A site made mostly of loop, and rich in proline and small aliphatic residues, poses a particular chemical problem: it offers few side chains for hydrogen bonds or ion pairs, and its prolines have no backbone NH to donate. Here such a site lies near the N terminus of an acyl-coenzyme A thioesterase PaaI-like protein from Acetobacteraceae, and the binder is a nanobody.

Target: MTVIPQSAEDALPPPPGFVPLPETLASSYNLAGGGFLVAQEAGALIGGFRVTAACCNRAGFCHGGKLATVCDVFLALAVVFREDLRDDFLPTVSLTMDFMAPVARGAWAELQADTLRITRSLVFAQGLVTVDGIPAARASAVYHRTPPARDSTHSMGAALRAIL

Starting nanobody: QVQLVESGGGMVQPGGSLRLSCAASGFTIKDYPSSWVRRAPGKGPEWVSTIMPGNGDTSYADSVKGRFTISRDNAKNTLYLQMNSLKPEDTALYYCATLVDENNLLIWHWGQGTQVTVSS

Structure prediction before any mutation:
Amino acid sequence: MTVIPQSAEDALPPPPGFVPLPETLASSYNLAGGGFLVAQEAGALIGGFRVTAACCNRAGFCHGGKLATVCDVFLALAVVFREDLRDDFLPTVSLTMDFMAPVARGAWAELQADTLRITRSLVFAQGLVTVDGIPAARASAVYHRTPPARDSTHSMGAALRAIL
Amino acid sequence: QVQLVESGGGMVQPGGSLRLSCAASGFTIKDYPSSWVRRAPGKGPEWVSTIMPGNGDTSYADSVKGRFTISRDNAKNTLYLQMNSLKPEDTALYYCATLVDENNLLIWHWGQGTQVTVSS
Repeated sequence: MTVIPQSAEDALPPPPGFVPLPETLASSYNLAGGGFLVAQEAGALIGGFRVTAACCNRAGFCHGGKLATVCDVFLALAVVFREDLRDDFLPTVSLTMDFMAPVARGAWAELQADTLRITRSLVFAQGLVTVDGIPAARASAVYHRTPPARDSTHSMGAALRAIL
Repeated sequence: QVQLVESGGGMVQPGGSLRLSCAASGFTIKDYPSSWVRRAPGKGPEWVSTIMPGNGDTSYADSVKGRFTISRDNAKNTLYLQMNSLKPEDTALYYCATLVDENNLLIWHWGQGTQVTVSS
């Protein structure tokens, strides 16, 4: 991955079952901010990350930008995984975040997503960030479809299933 | 192959002590962060303590501060949790976990757990 945590407060293990994303799916910008891990539950992709000092604003809470970055990447992957989309990638058209409660350093933030609608050109999704099962943020996203090249054998969904 | 094996659990009365061990193989435990995590009956996992590589910076959950001490023996490649002043709420299955760099990918490895039961 990127960097071993620099303090014991930041080196808290995830719940069992969470693994890092494959390098081909891990966005460089997302990884620079510490990234997130994924797990599978009942056929759905679940995301999660430990709120380290590097994630926090000056008040010691997870930066809204970190939550937005993670949701932007995660929701797209969650739709690809659940719906078995074959698109090469899903550029973001719109992302709206509502921050409902602060997320403290040391918390394990979990992400889940719903696919709302898929059209020929767009994907509509929503997501929820929870801490200990309590909602802390929500996301609404629209992504543009990018159908694969005709002879492509690449699949983001297959790459996710290979690690889960 | 990375492997972690916990031992040292058992039944103890409130106020008693136990020392848990976690024997590591396939990697050098002092080079990576290691943690103890517990799971009480009917509850999700709860982080207990972490020790960092090198000179061993440590951190503890508020519920165990002053009672539990994490340590390691680098010669034996073994992680320890000394648990003193045990309470019934410390009853749980205790796991060790270590974050290991495997081909530039950081992966948490877990042991099978060892049961601690604190009851009168």

Numbering is sequential along each chain and follows no antibody scheme. All structures and outcomes are computed rather than measured, reflecting how a prediction model judges the interface. Each round mutates the reference, the best design so far.

## Round 1: Pro33Ala

With Pro33Ala in CDR1, the modelled interface deteriorates. The proline rests against target Ala11, whereas the alanine variant cannot be placed reliably on the target. The ring may supply both nonpolar surface and loop rigidity. The starting design remains the reference.

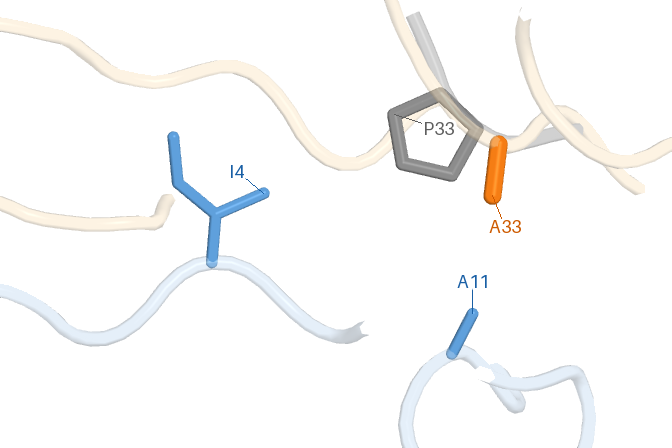
Pro33Ala, with the old side chain gray, the new one orange, and target Ile4 and Ala11 blue. Only one of the repeated predictions is pictured each time, with dashes for its possible hydrogen bonds; only those that persist from model to model count as bonds in the text.

## Round 2: Asn103Gly and Ile107Arg

Asn103Gly and Ile107Arg, both in CDR3, improve the modelled interface and are carried forward. Position 103 makes no consistent target contact before or after. Neither does Ile107, but Arg107 reaches target Pro20, and binder Leu106 picks up target Val3. Arginine's length plausibly helps, although glycine could also let the loop settle differently, so the credit cannot be assigned.

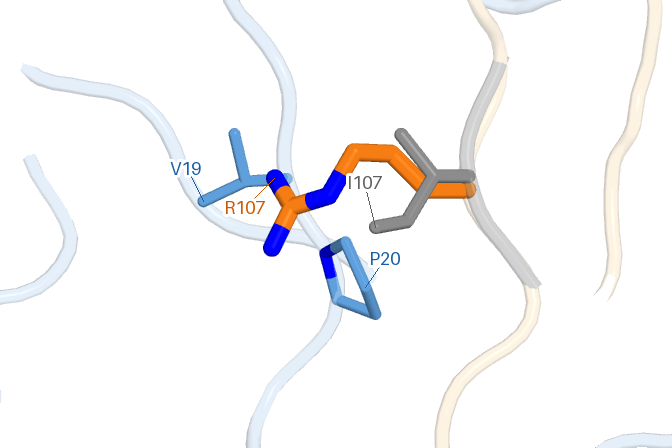
Ile107Arg with target Val19 and Pro20.

## Round 3: Ser59Arg

Ser59Arg in CDR2 improves the modelled interface and enters the reference. Serine contacts target Ala8; arginine keeps that contact and adds a salt bridge to target Glu9. Elsewhere, binder Ser35 and Thr50 lose hydrogen bonds to the backbone of target Ala11, and binder Val37 leaves target Pro13. The added contact and charge pairing may outweigh these losses.

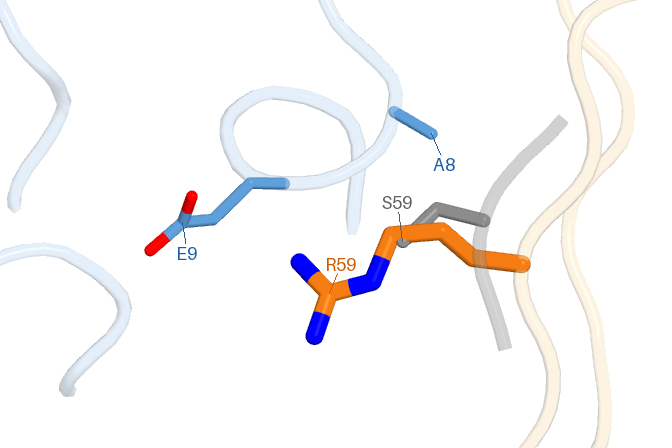
Ser59Arg with target Ala8 and Glu9.

## Round 4: Ser35Pro and Ala97Gly

When Ser35Pro in CDR1 joins Ala97Gly in CDR3, the modelled interface deteriorates sharply. Both original residues meet target Pro13, Ala97 only lightly, and the variant has no dependable predicted placement. Proline removes a backbone NH and glycine adds flexibility, so either could disturb this surface. Neither is kept.

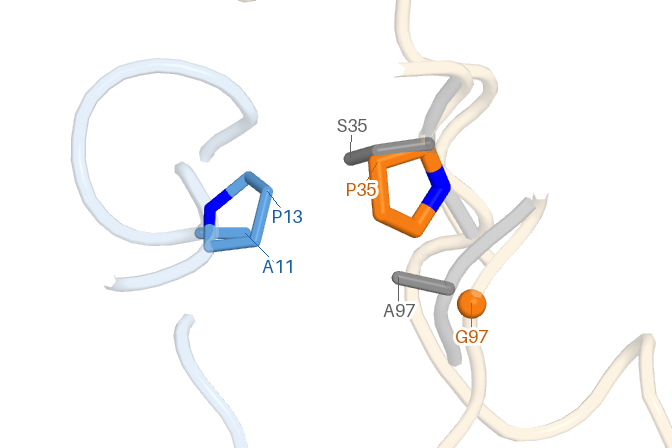
Ser35Pro and Ala97Gly laid onto the reference pose, with target Ala11 and Pro13.

## Round 5: Leu106Lys

Leu106Lys in CDR3 causes a large deterioration of the modelled interface. Leucine lies along target Thr2, Val3 and Ile4. Lysine keeps only the latter two, and the salt bridge from binder Arg59 to target Glu9 disappears. A charged group probably suits this largely nonpolar stretch poorly, and leucine stays.

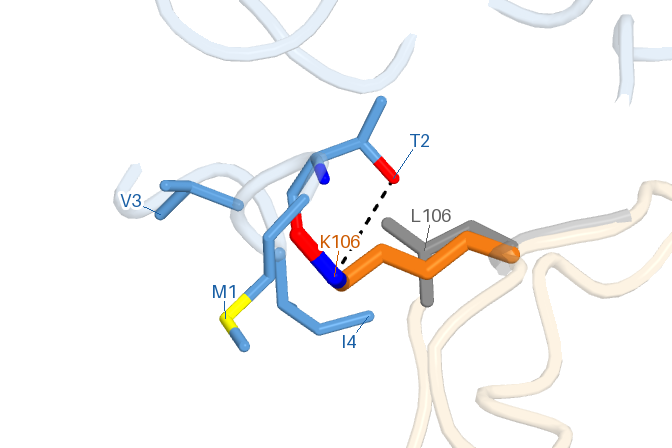
Leu106Lys with target Met1, Thr2, Val3 and Ile4.

## Round 6: Trp108Gln

After Trp108Gln in CDR3, the modelled interface deteriorates severely. Tryptophan spans target Ala11, Leu12, Pro13 and Pro14; with glutamine, the arrangement of the complex becomes uncertain. Proline rings stack well on aromatic faces, which a small polar amide is unlikely to replace. The reference is unchanged.

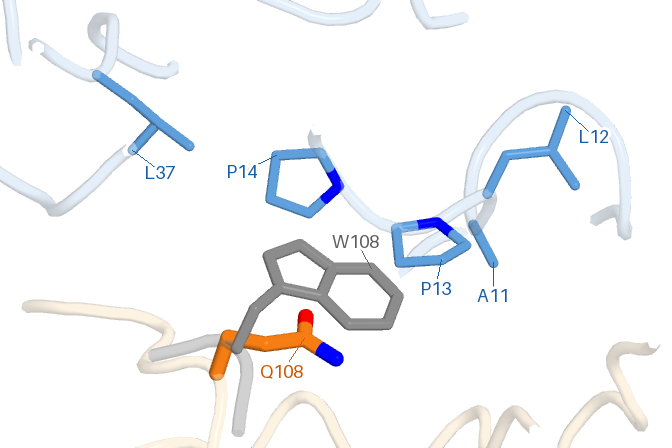
Trp108Gln with target Ala11 through Pro14 and Leu37.

## Round 7: Ala97Leu and Leu105Phe

Pairing Ala97Leu with Leu105Phe in CDR3 makes the modelled interface deteriorate greatly, and both are dropped. In the reference, Ala97 grazes target Pro13 and Leu105 leans on target Pro20. The variant finds no convincing fit. Both side chains grow, so crowding is possible at either position.

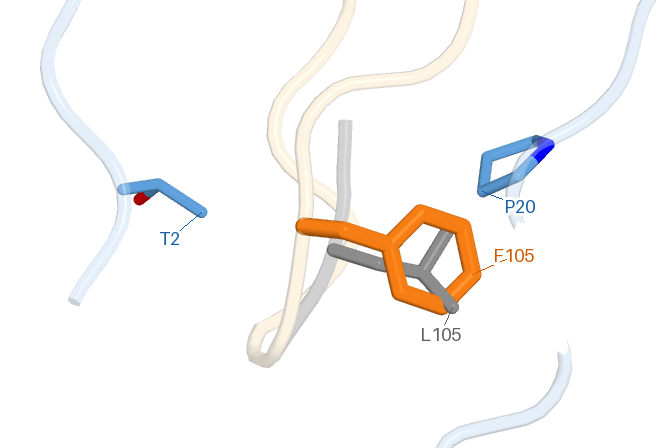
Leu105Phe with target Thr2 and Pro20.

## Round 8: Leu106Phe and Trp108Ile

With Leu106Phe and Trp108Ile, the modelled interface deteriorates steeply. The original residues cover target Thr2 through Ile4 and Ala11 through Pro14, respectively, while the variant's contacts cannot be predicted reliably. Keeping both positions hydrophobic is evidently insufficient, though the two effects are not separated. The reference stands.

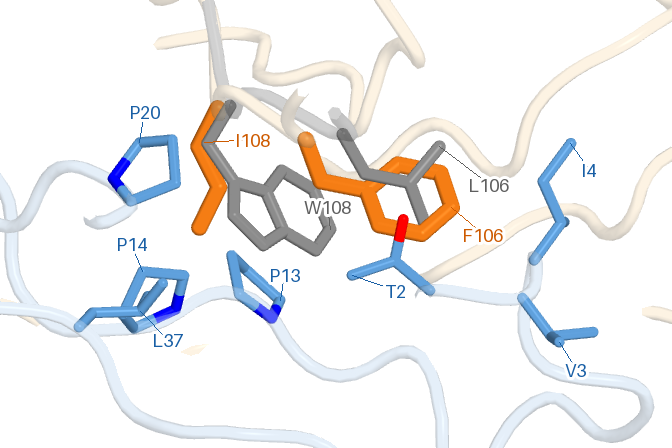
Leu106Phe and Trp108Ile laid onto the reference pose, with target residues including Val3, Ile4, Pro13 and Pro14.

## Round 9: Arg59Glu and Leu106Gly

Arg59Glu and Leu106Gly bring a large deterioration of the modelled interface and are discarded. Glu59 still touches target Ala8 but puts a negative charge beside target Glu9. Gly106 gives up target Thr2 through Ile4 and merely brushes Pro20. Repulsion and lost packing may both contribute. The hydrogen bonds and Val37 contact lost in round 3 return without rescuing the design.

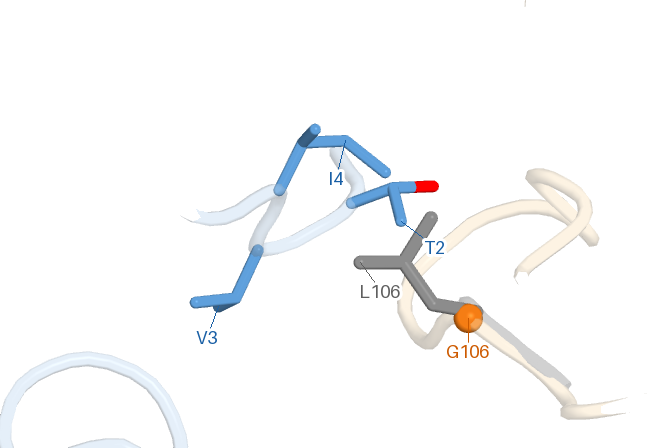
Leu106Gly with target Thr2, Val3 and Ile4.

## Round 10: Arg59Pro and Asn104Asp

With Arg59Pro in CDR2 and Asn104Asp in CDR3, the modelled interface improves, giving a new reference. Pro59 retains target Ala8 but gives up Glu9 and the salt bridge. Position 104 skims target Thr2 before and after, and binder Leu106 loses target Val3. These contacts do not explain the gain, but they show that the salt bridge is dispensable here.

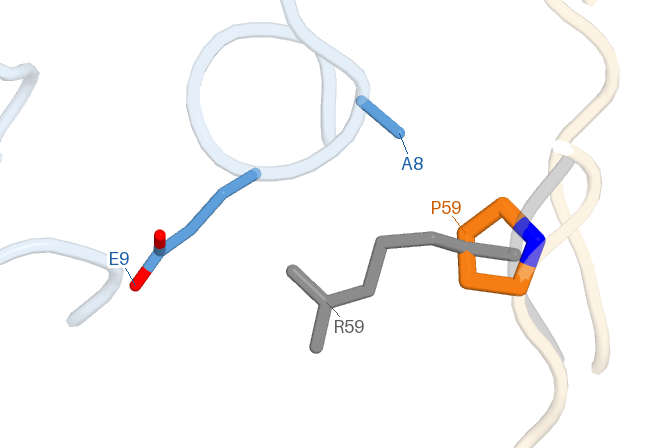
Arg59Pro with target Ala8 and Glu9.

## Round 11: Pro59Val and Arg107Phe

Pro59Val and Arg107Phe make the modelled interface deteriorate, so neither is retained. The positions keep their respective partners, target Ala8 and Pro20. Binder Leu106 regains target Val3, but framework Pro45 parts from target Pro15 and Pro16. The cost may therefore arise away from the mutated side chains.

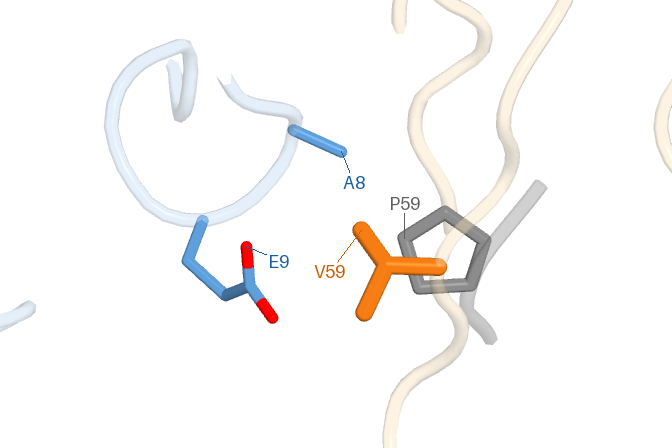
Pro59Val with target Ala8 and Glu9.

## Round 12: Leu106Tyr and Arg107Tyr

Under Leu106Tyr and Arg107Tyr, the modelled interface deteriorates sharply. Tyr106 keeps target Thr2 and Ile4, adds Val3, and forms a backbone-to-backbone hydrogen bond with Met1; Tyr107 stays on target Pro20. Meanwhile, binder Leu99 trades target Pro5 for Met1, and binder Trp47 and Met52 lose target Pro13 and Gln6, respectively. The rings may shift the target segment, gaining local contacts at the expense of the wider fit. The reference holds.

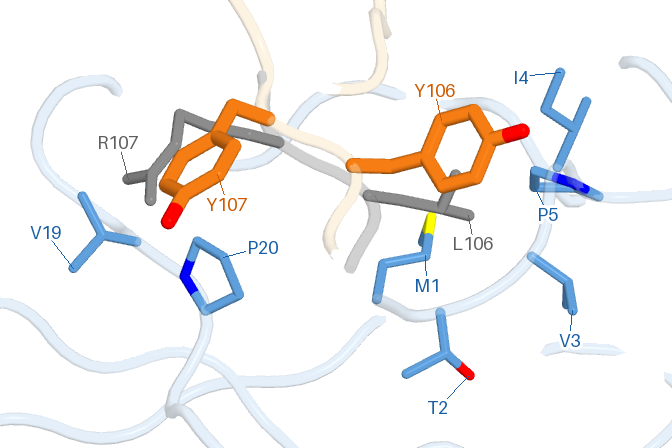
Leu106Tyr and Arg107Tyr with target Met1 through Pro5, Val19 and Pro20.

## Round 13: Trp108Met

Trp108Met produces a severe deterioration of the modelled interface and is set aside. Where tryptophan covers target Ala11 through Pro14, methionine yields no well-defined complex. Since methionine is nonpolar, this result and the glutamine one together suggest that the indole's breadth and flatness matter.

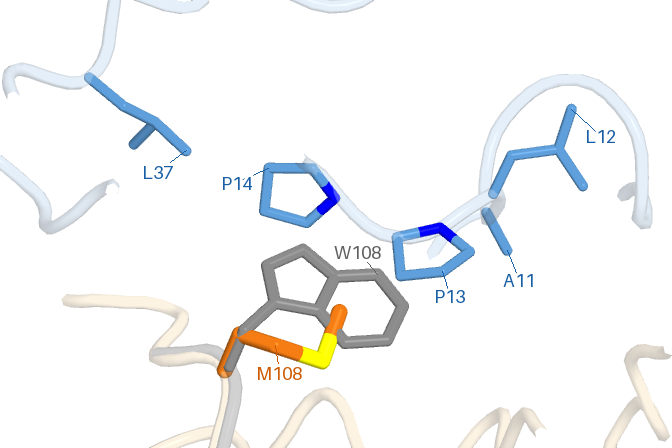
Trp108Met with target Ala11 through Pro14 and Leu37.

## Round 14: Leu105Ile and Arg107Ile

Following Leu105Ile and Arg107Ile, the modelled interface deteriorates. Both original side chains contact target Pro20; afterwards only Ile105 does so consistently, and binder Leu106 loses target Ile4. This fits a benefit from arginine's reach, although isoleucine's different branching at 105 could also contribute. Neither mutation is kept.

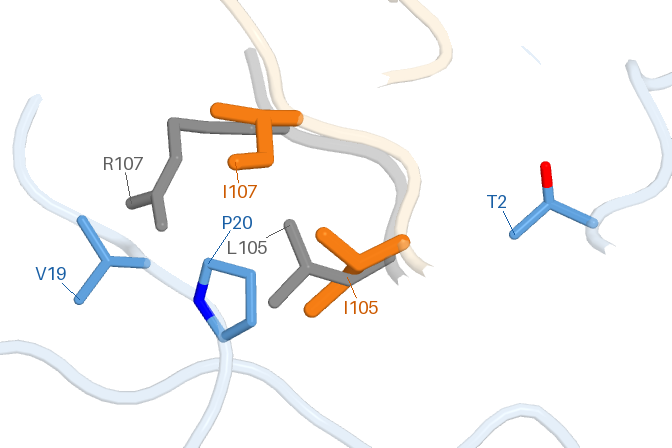
Leu105Ile and Arg107Ile with target Thr2, Val19 and Pro20.

## Round 15: Ser35Met

With Ser35Met, the modelled interface deteriorates greatly. Serine sits against target Pro13, and the methionine variant cannot be positioned with any certainty. There is probably too little room for a long side chain, so serine remains.

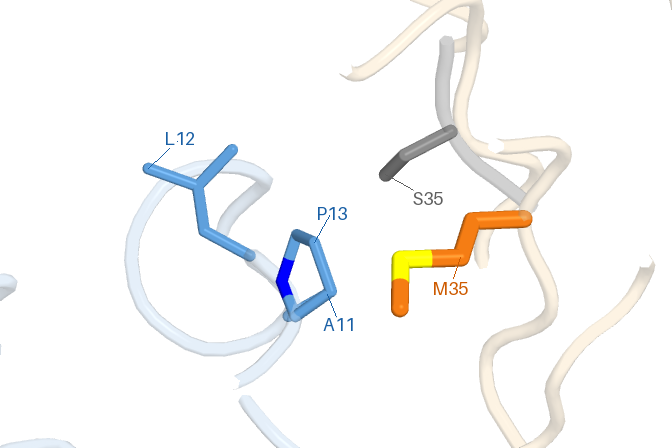
Ser35Met with target Ala11, Leu12 and Pro13.

## Round 16: Leu106Gln and Trp108Thr

Leu106Gln and Trp108Thr lead to a large deterioration of the modelled interface and are rejected. Leu106 normally meets target Thr2 and Ile4, and Trp108 covers target Ala11 through Pro14. With polar residues at both positions, no trustworthy arrangement emerges, plausibly because too much nonpolar surface is lost.

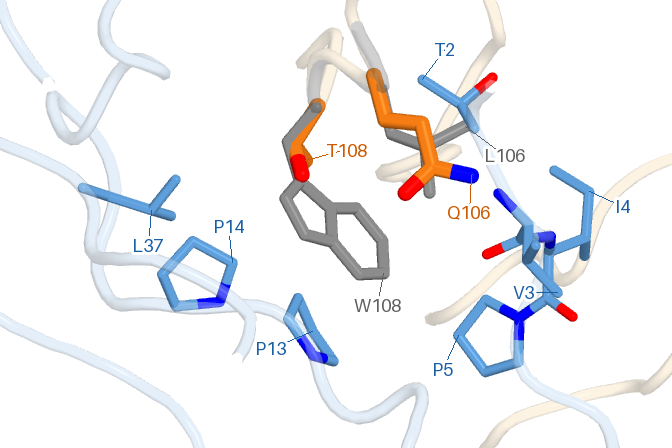
Leu106Gln and Trp108Thr laid onto the reference pose, with target Thr2 through Pro5, Pro13, Pro14 and Leu37.

## The resulting design

The best design is that of round 10, carrying Ser59Pro, Asn103Gly, Asn104Asp and Ile107Arg relative to the start. Its modelled interface is greatly improved and is predicted with confidence.

Final nanobody: QVQLVESGGGMVQPGGSLRLSCAASGFTIKDYPSSWVRRAPGKGPEWVSTIMPGNGDTPYADSVKGRFTISRDNAKNTLYLQMNSLKPEDTALYYCATLVDEGDLLRWHWGQGTQVTVSS

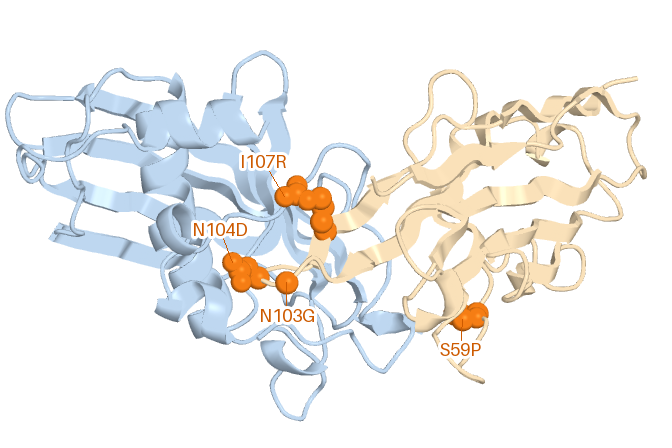
The final complex, with the target pale blue, the binder pale orange, and side chains that differ from the start as orange spheres.

## What this target wants

The predictions favor a closely fitted, mostly nonpolar surface. On the binder, this means a broad aromatic Trp108 across target Ala11 through Pro14, an aliphatic Leu106 against target Thr2 and Ile4, a small Ser35 beside target Pro13, and a rigid Pro33 against target Ile4 and Ala11. Single mutations support each of these choices. Binder Pro45, Trp47, Met52 and Trp110 extend the modelled packing but are untested.

At the edges, the predictions favor binder Leu105 and Arg107 on target Pro20, and Pro59 on target Ala8, alongside Gly103 and Asp104, though this evidence comes from paired mutations. Arginine at 59 is also preferred to serine, but its salt bridge is optional. The models argue against shrinking position 108, putting lysine at 106 or adding bulk at 35 and, less directly, against aromatic rings at 106 and 107 or a negative charge beside target Glu9.